Client: The target is a carboxymuconolactone decarboxylase family protein from Desulfovibrionaceae: MLIIDHLTRENATGLVKDFYSRIPETIEIPAPMLVMSGSEGLFEKLAGTMSYFGAHESFEPYIPAAIRYIIASLKGYQACIDFNEKLLMAMGVDTEELKTLATDPLKSNFAPNERALLDFAKLAVTRPEEIDAETLEAIKAEGWKESDLVDAVYHAASVGATEVLTKTFSI

The starting nanobody is: QVQLVESGGGLVQSGDSLRLSCTASGRRIKYMFMGWYRQAPGKRRELVADISGAGTTNYADSVKGRFTISRDNTKDTVYLQMNSLKPEDTAVYYCNAWTPGGGYDYWGKGTQVTVSS

A model of the two together, with the target as the first chain:
Amino acid sequence: MLIIDHLTRENATGLVKDFYSRIPETIEIPAPMLVMSGSEGLFEKLAGTMSYFGAHESFEPYIPAAIRYIIASLKGYQACIDFNEKLLMAMGVDTEELKTLATDPLKSNFAPNERALLDFAKLAVTRPEEIDAETLEAIKAEGWKESDLVDAVYHAASVGATEVLTKTFSI
Amino acid sequence: QVQLVESGGGLVQSGDSLRLSCTASGRRIKYMFMGWYRQAPGKRRELVADISGAGTTNYADSVKGRFTISRDNTKDTVYLQMNSLKPEDTAVYYCNAWTPGGGYDYWGKGTQVTVSS
Repeated sequence: MLIIDHLTRENATGLVKDFYSRIPETIEIPAPMLVMSGSEGLFEKLAGTMSYFGAHESFEPYIPAAIRYIIASLKGYQACIDFNEKLLMAMGVDTEELKTLATDPLKSNFAPNERALLDFAKLAVTRPEEIDAETLEAIKAEGWKESDLVDAVYHAASVGATEVLTKTFSI
Repeated sequence: QVQLVESGGGLVQSGDSLRLSCTASGRRIKYMFMGWYRQAPGKRRELVADISGAGTTNYADSVKGRFTISRDNTKDTVYLQMNSLKPEDTAVYYCNAWTPGGGYDYWGKGTQVTVSS
């Protein structure tokens, strides 16, 4: 239960309402979005960031959700696992693929370059000190720009930020 | 970048059927939600039907039992089969593609459907 004032689907207006409407009615608004709705200025910037990833020029639509799912699974962040599992299943990713993503992205059925990107994002969060120039060149050889790598790592790291927001303002 | 092109609209009589098509280019639609919206003169745009990447469908109450949404991912195309058309179905029909969870929306330019009594 959140202990901070926030906007709901029922009382949201403007940008917050527009953003909430993009989440299927059968899926609850995630707690970090509810928390951020209490800060209109921040919500605006973060909504822009979500739009950037949703329309990413290099990432297929499922990649940002897959990144979040992998990181949430590592952290045991169940609310984030559940939310992104529902999104990925709604996109057509089956249950066996989800189990594989949670344990070893390299063995998933995604394209070879996508598997490399997902594993790289996981490595960045778990063992960033193992990333060197050779690692970066190997990923770039799969066709990823350096900006794509920055984007993937940033998005992966943001799972931790959303967990902090949720825990801080809930009982 | 996704571009959406609708086709299949036209003038028909009450009780007739029409099939709308929406073809996407720029990206594969396999994992995207696809939908049809409509806007009658002087009214707000309203959802008609949508279909998830997994194939789960949702319909507005006003069209349930008469309209069917479907997709062919090999052709990057979504369809709206409209049966038992009524004058109230007269509108510009827009194709929409989006990523759930606050992603970017893509819209077609629309196709006119006019149902005469």

Where is the site?

Consultant: The surface in question includes target helix residues F19, R22, M50 to A55 and F83 to M91, with neighbouring loops. Numbering is sequential along each chain, without an antibody scheme. All structures and effects here come from comparing computed models, not from measurement. The starting design, our first reference, has no reliable pose, so it has no contacts to assign.

Client: I can only fund replacements that improve binding. Does G103E, in CDR3, qualify?

Consultant: It doesn't; predicted binding goes down. The pose stays uncertain, leaving no contacts to explain why.

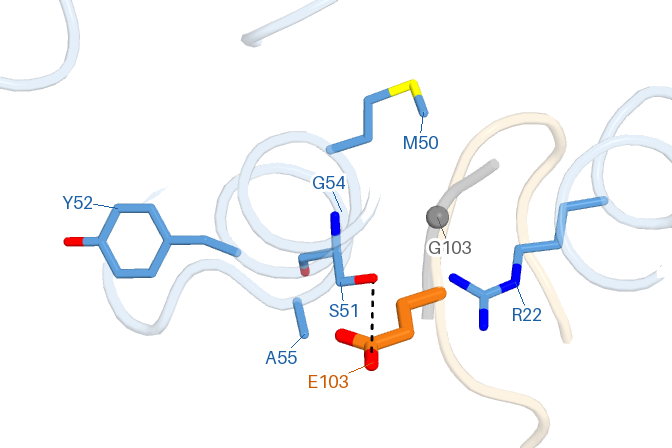
G103E near target R22 and S51, with the old side chain gray, the new one orange and target residues blue. Here and below, any dashes link polar atoms that lie close in one sampled model; the text counts only contacts that most of the models share.

Client: Is Y31F in CDR1 with P100I in CDR3 a gain or a loss?

Consultant: A predicted loss. The binder loses a hydroxyl and a rigid proline, and still finds no settled position.

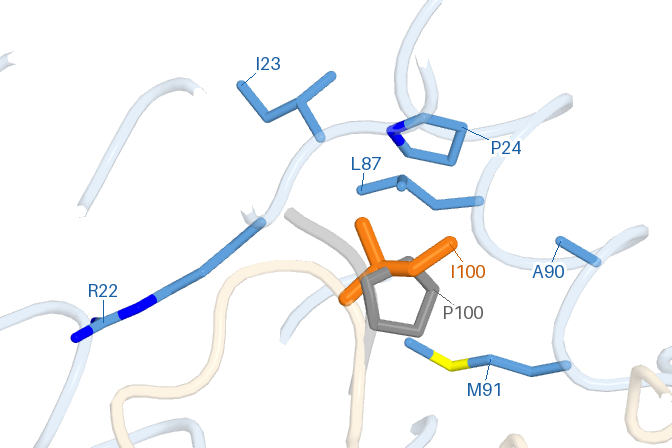
P100I near target P24, L87 and M91.

Client: Should Y31L with Y104A, in CDR3, count as a gain?

Consultant: No, it is predicted to lose binding. Both aromatic rings go, and no dependable pose emerges.

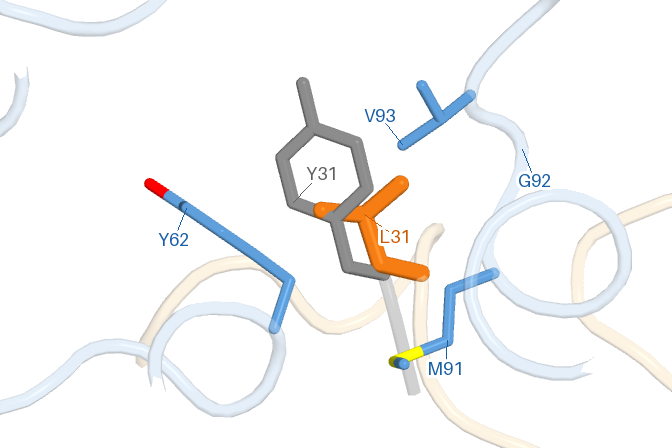
Y31L near target Y62, M91 and V93.

Client: How does binding shift with T99V and G101A, both in CDR3?

Consultant: Sharply upward in the model, and a clear pose appears. V99 rests against target P61, while A101 touches target L87 and forms a backbone hydrogen bond with target R22. Valine replaces a hydroxyl with a methyl and alanine restricts the backbone, so the pair plausibly offers a firmer, greasier loop. Their shares can't be separated. This becomes the reference.

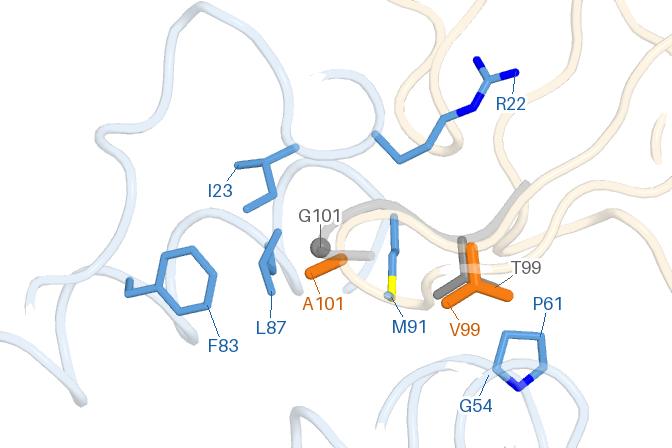
T99V and G101A near target R22, P61 and L87.

Client: V99 meets target P61, and Y104 lies against target S51 and A55. Does V99E with Y104K raise, lower or preserve binding?

Consultant: It lowers predicted binding greatly, and the pose dissolves. Charges probably suit these uncharged contacts poorly, though either replacement could be responsible.

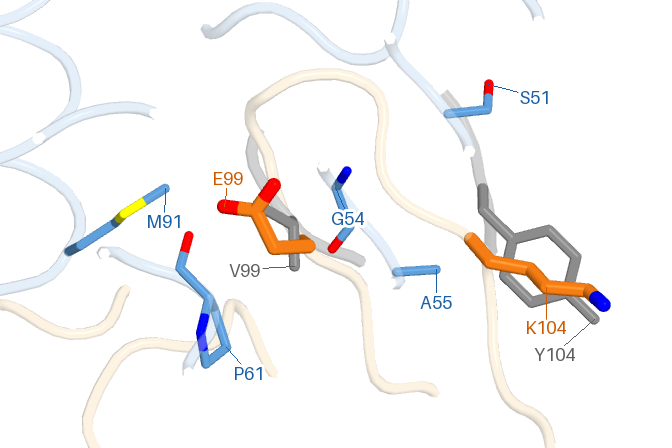
V99E and Y104K near target S51, A55 and P61.

Client: In CDR3, W98 leans on target R22, and P100 on target P24, L87 and M91. Is W98Y with P100L worth funding?

Consultant: No; computed binding falls steeply, with no trustworthy pose. Leucine keeps the hydrophobicity, but proline's ring may be needed to shape the loop.

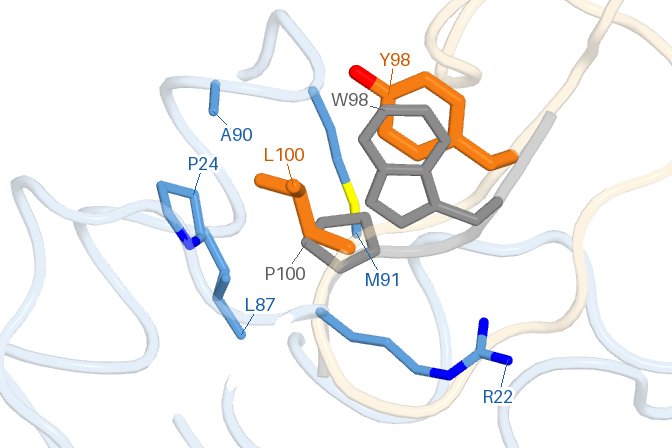
W98Y and P100L near target R22, P24 and L87.

Client: F33, in CDR1, contacts target P24 and A90. Is F33K, again with P100L, a gain or a loss?

Consultant: A large predicted loss, again without a settled pose. Lysine brings charge to a nonpolar contact, but the shared P100L could also account for it.

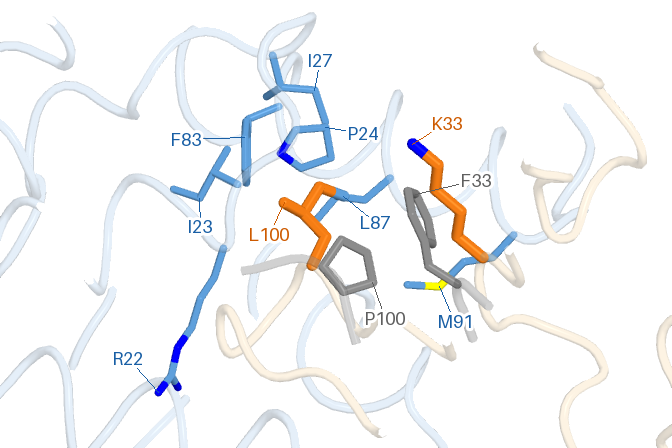
F33K and P100L near target P24, L87 and M91.

Client: The backbone of G103 hydrogen-bonds to target S51. Does G103W count as a gain?

Consultant: No, it loses heavily in the prediction, and the binder's placement becomes uncertain. The loop as it stands may be unable to accommodate so large a ring.

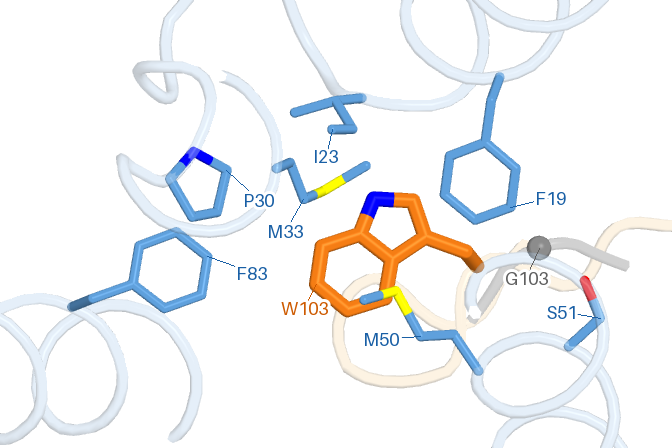
G103W near target F19, I23 and M50.

Client: G102, also in CDR3, shares a backbone hydrogen bond with target S51. How does G102M shift binding?

Consultant: Upward, by prediction. Methionine keeps that bond and reaches target M50, F53, G54 and P64, although P100 lets go of target P24. The flexible side chain seems to fill a hydrophobic hollow that glycine leaves empty. M102 joins the reference.

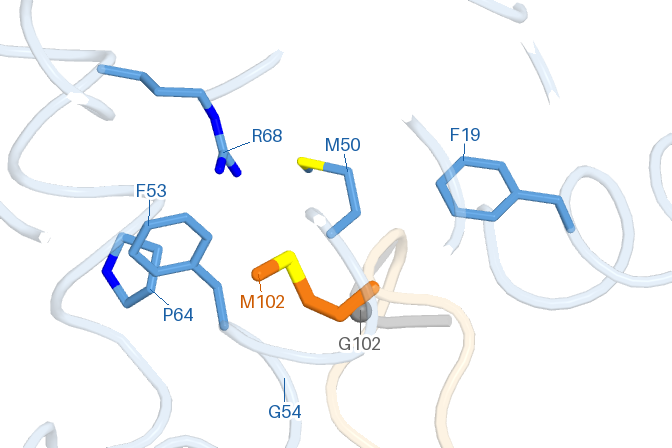
G102M near target M50, F53, G54 and P64.

Client: A101 now touches target F83 and L87 and bonds to R22's backbone; Y104 still meets target S51 and A55. What does A101L with Y104W do?

Consultant: It lowers modelled binding. L101 keeps the bond and reaches target F19, I23, M50 and F83, while W104 touches target A55 and bonds to R22. Some contacts appear elsewhere, but binder M102 leaves target M50, binder M32 leaves target P61, and binder Y37 loses its hydrogen bond to R22. The added bulk apparently displaces existing packing.

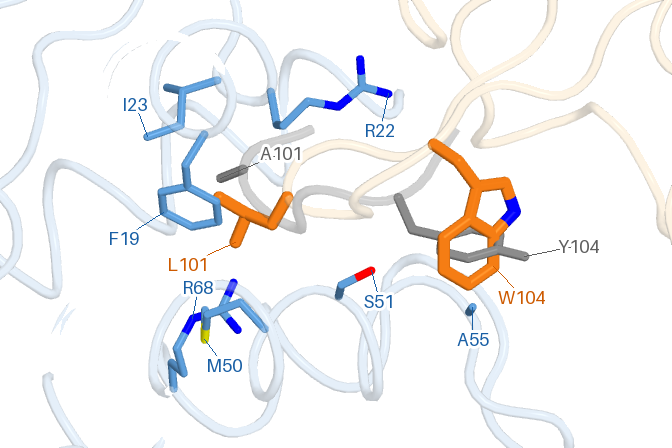
A101L and Y104W near target F19, R22, M50 and A55.

Client: Y31 sits against target P61, Y62 and M91 to V93. G53, in CDR2, bonds backbone to backbone with target A90. Does Y31F with G53D qualify for funding?

Consultant: It doesn't; expected binding drops a long way and the pose is no longer credible. Aspartate may crowd that close backbone approach, or the tyrosine hydroxyl may matter.

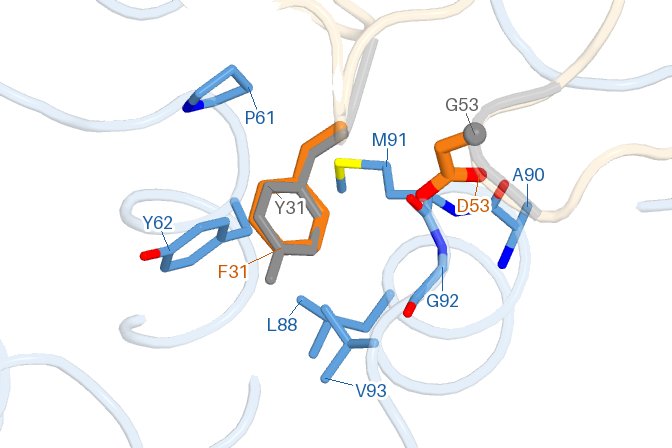
Y31F and G53D, laid onto the earlier design's pose, near target Y62, A90 and M91.

Client: With M102 in place, G103 only grazes target F19 and S51. Is G103W a gain or a loss here?

Consultant: A large predicted loss, although a pose holds. W103 packs against target F19 and R22, with a backbone bond to S51, and P100 regains target P24. However, binder Y31 loses target G92, F33 loses target M91, and Y37 loses its bond to target R22. The ring seems to fit at CDR1's expense.

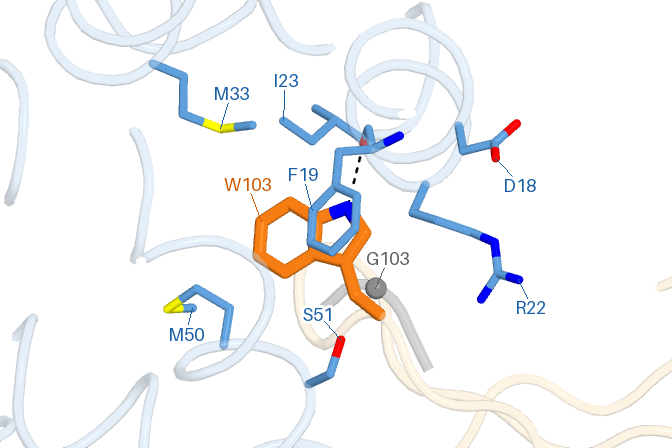
G103W near target F19, R22 and S51.

Client: G53 and A54 both bond to the backbone of target A90, and A54 also packs against it. Is G53R with A54G a gain?

Consultant: No, predicted binding is far weaker, with no reliable pose. Moving the glycine and adding a long charged chain may disturb the turn that presents those bonds.

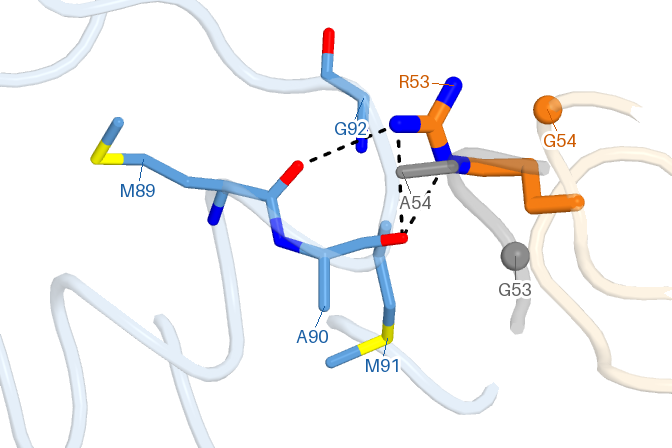
G53R and A54G near target M89, A90 and M91.

Client: W98 still touches target R22, and P100 touches target L87 and M91. Which way does W98Y with P100F shift binding?

Consultant: Far downward in the model, leaving the pose unresolved. An aromatic ring may be no substitute for proline, though W98Y clouds that reading.

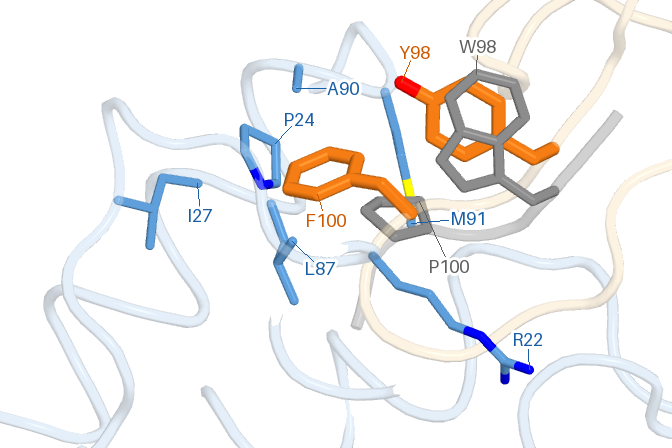
W98Y and P100F near target R22, L87 and M91.

Client: Keep W98, then, and pair P100F with Y104W, at the contact with target S51 and A55. Does that raise or lower binding?

Consultant: It lowers predicted binding severely, and no clear pose remains. W104 keeps a pose alongside L101, so suspicion leans toward P100F.

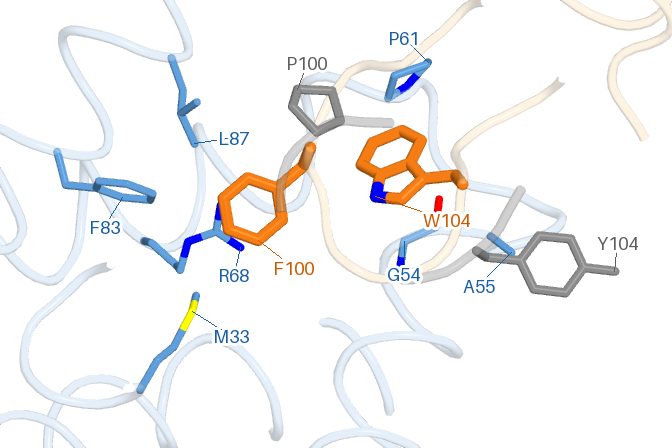
P100F and Y104W near target A55, F83 and L87.

Client: D105, in CDR3, forms a salt bridge with target R22. Does D105Y with P100S earn a place in my budget?

Consultant: It doesn't; computed binding plunges and the pose becomes indeterminate. Losing the charge pair could hurt, as could putting a flexible, polar serine beside target L87 and M91.

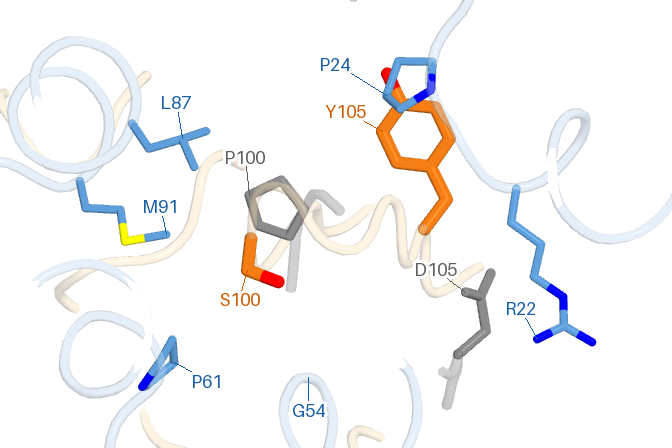
P100S and D105Y near target R22, L87 and M91.

Client: K30, in CDR1, has no lasting target contact. Is K30V a gain or a loss?

Consultant: A predicted loss. V30 merely brushes target M91, and the contacts don't explain the decline.

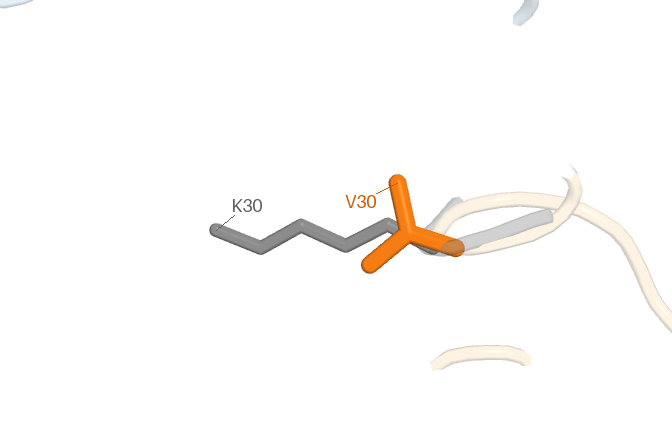
K30V, with no target residue close enough to draw.

Client: Take W98, against target R22, and G103, grazing target F19 and S51. Should W98L with G103W count as a gain?

Consultant: Yes, it is predicted to gain binding, and becomes the reference. L98 touches target P24. W103 nestles among target F19, I23, P24, I27 and F83, with its backbone bonded to R22. A101 gains target A65 and M91 and a bond to R68. Some contacts go: binder R27 with target P61, F33 with target P24, and Y37 with target R22.

Since G103W alone fares far worse on the same background, shrinking position 98 probably lets the new ring settle. W98L's effect by itself is unknown.

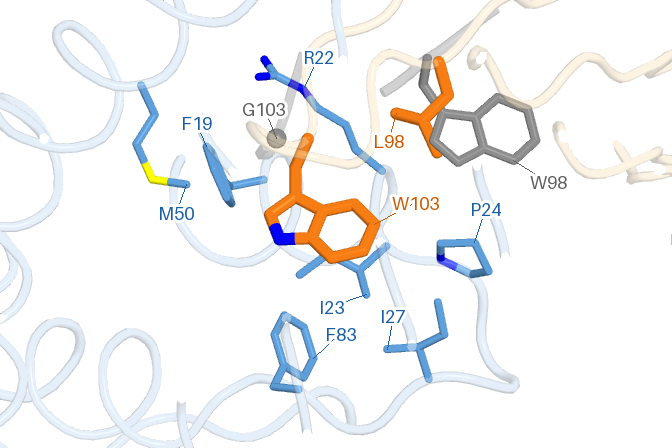
W98L and G103W near target F19, I23, P24 and F83, with the earlier binder laid onto the variant's pose.

Client: Which design is best overall?

Consultant: This one, carrying W98L, T99V, G101A, G102M and G103W. It has a confident modelled interface and far better predicted binding than the start: QVQLVESGGGLVQSGDSLRLSCTASGRRIKYMFMGWYRQAPGKRRELVADISGAGTTNYADSVKGRFTISRDNTKDTVYLQMNSLKPEDTAVYYCNALVPAMWYDYWGKGTQVTVSS

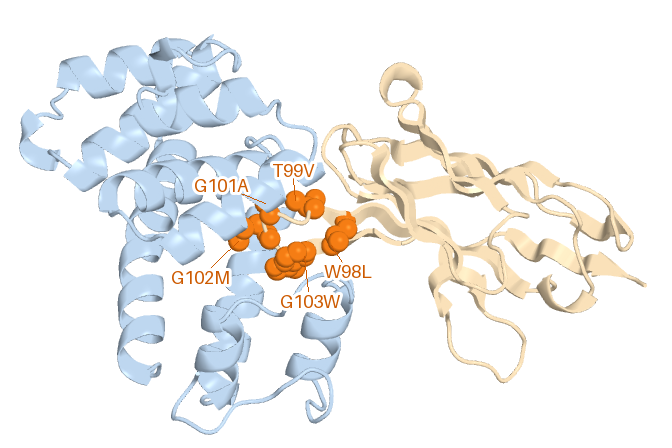
The final complex, target pale blue and binder pale orange, with side chains changed from the start as orange spheres.

Client: What does this target want from a binder?

Consultant: The predictions favor a hydrophobic CDR3 with carefully distributed bulk: valine at 99 against target P61, proline at 100 against target L87 and M91, a small alanine at 101, and methionine at 102 in the hollow by target M50 and F53. Tryptophan at 103 suits the patch around target F19 and F83, but only with leucine at 98 among the combinations tried.

They also favor keeping binder Y31 and F33 near target M91, the compact G53–A54 turn on target A90, Y104 against target A55, and D105 near target R22. Avoid replacing P100 or putting charges on the nonpolar contacts, though that evidence comes from paired replacements. Avoid adding bulk without room for it, since new contacts can cost better ones nearby.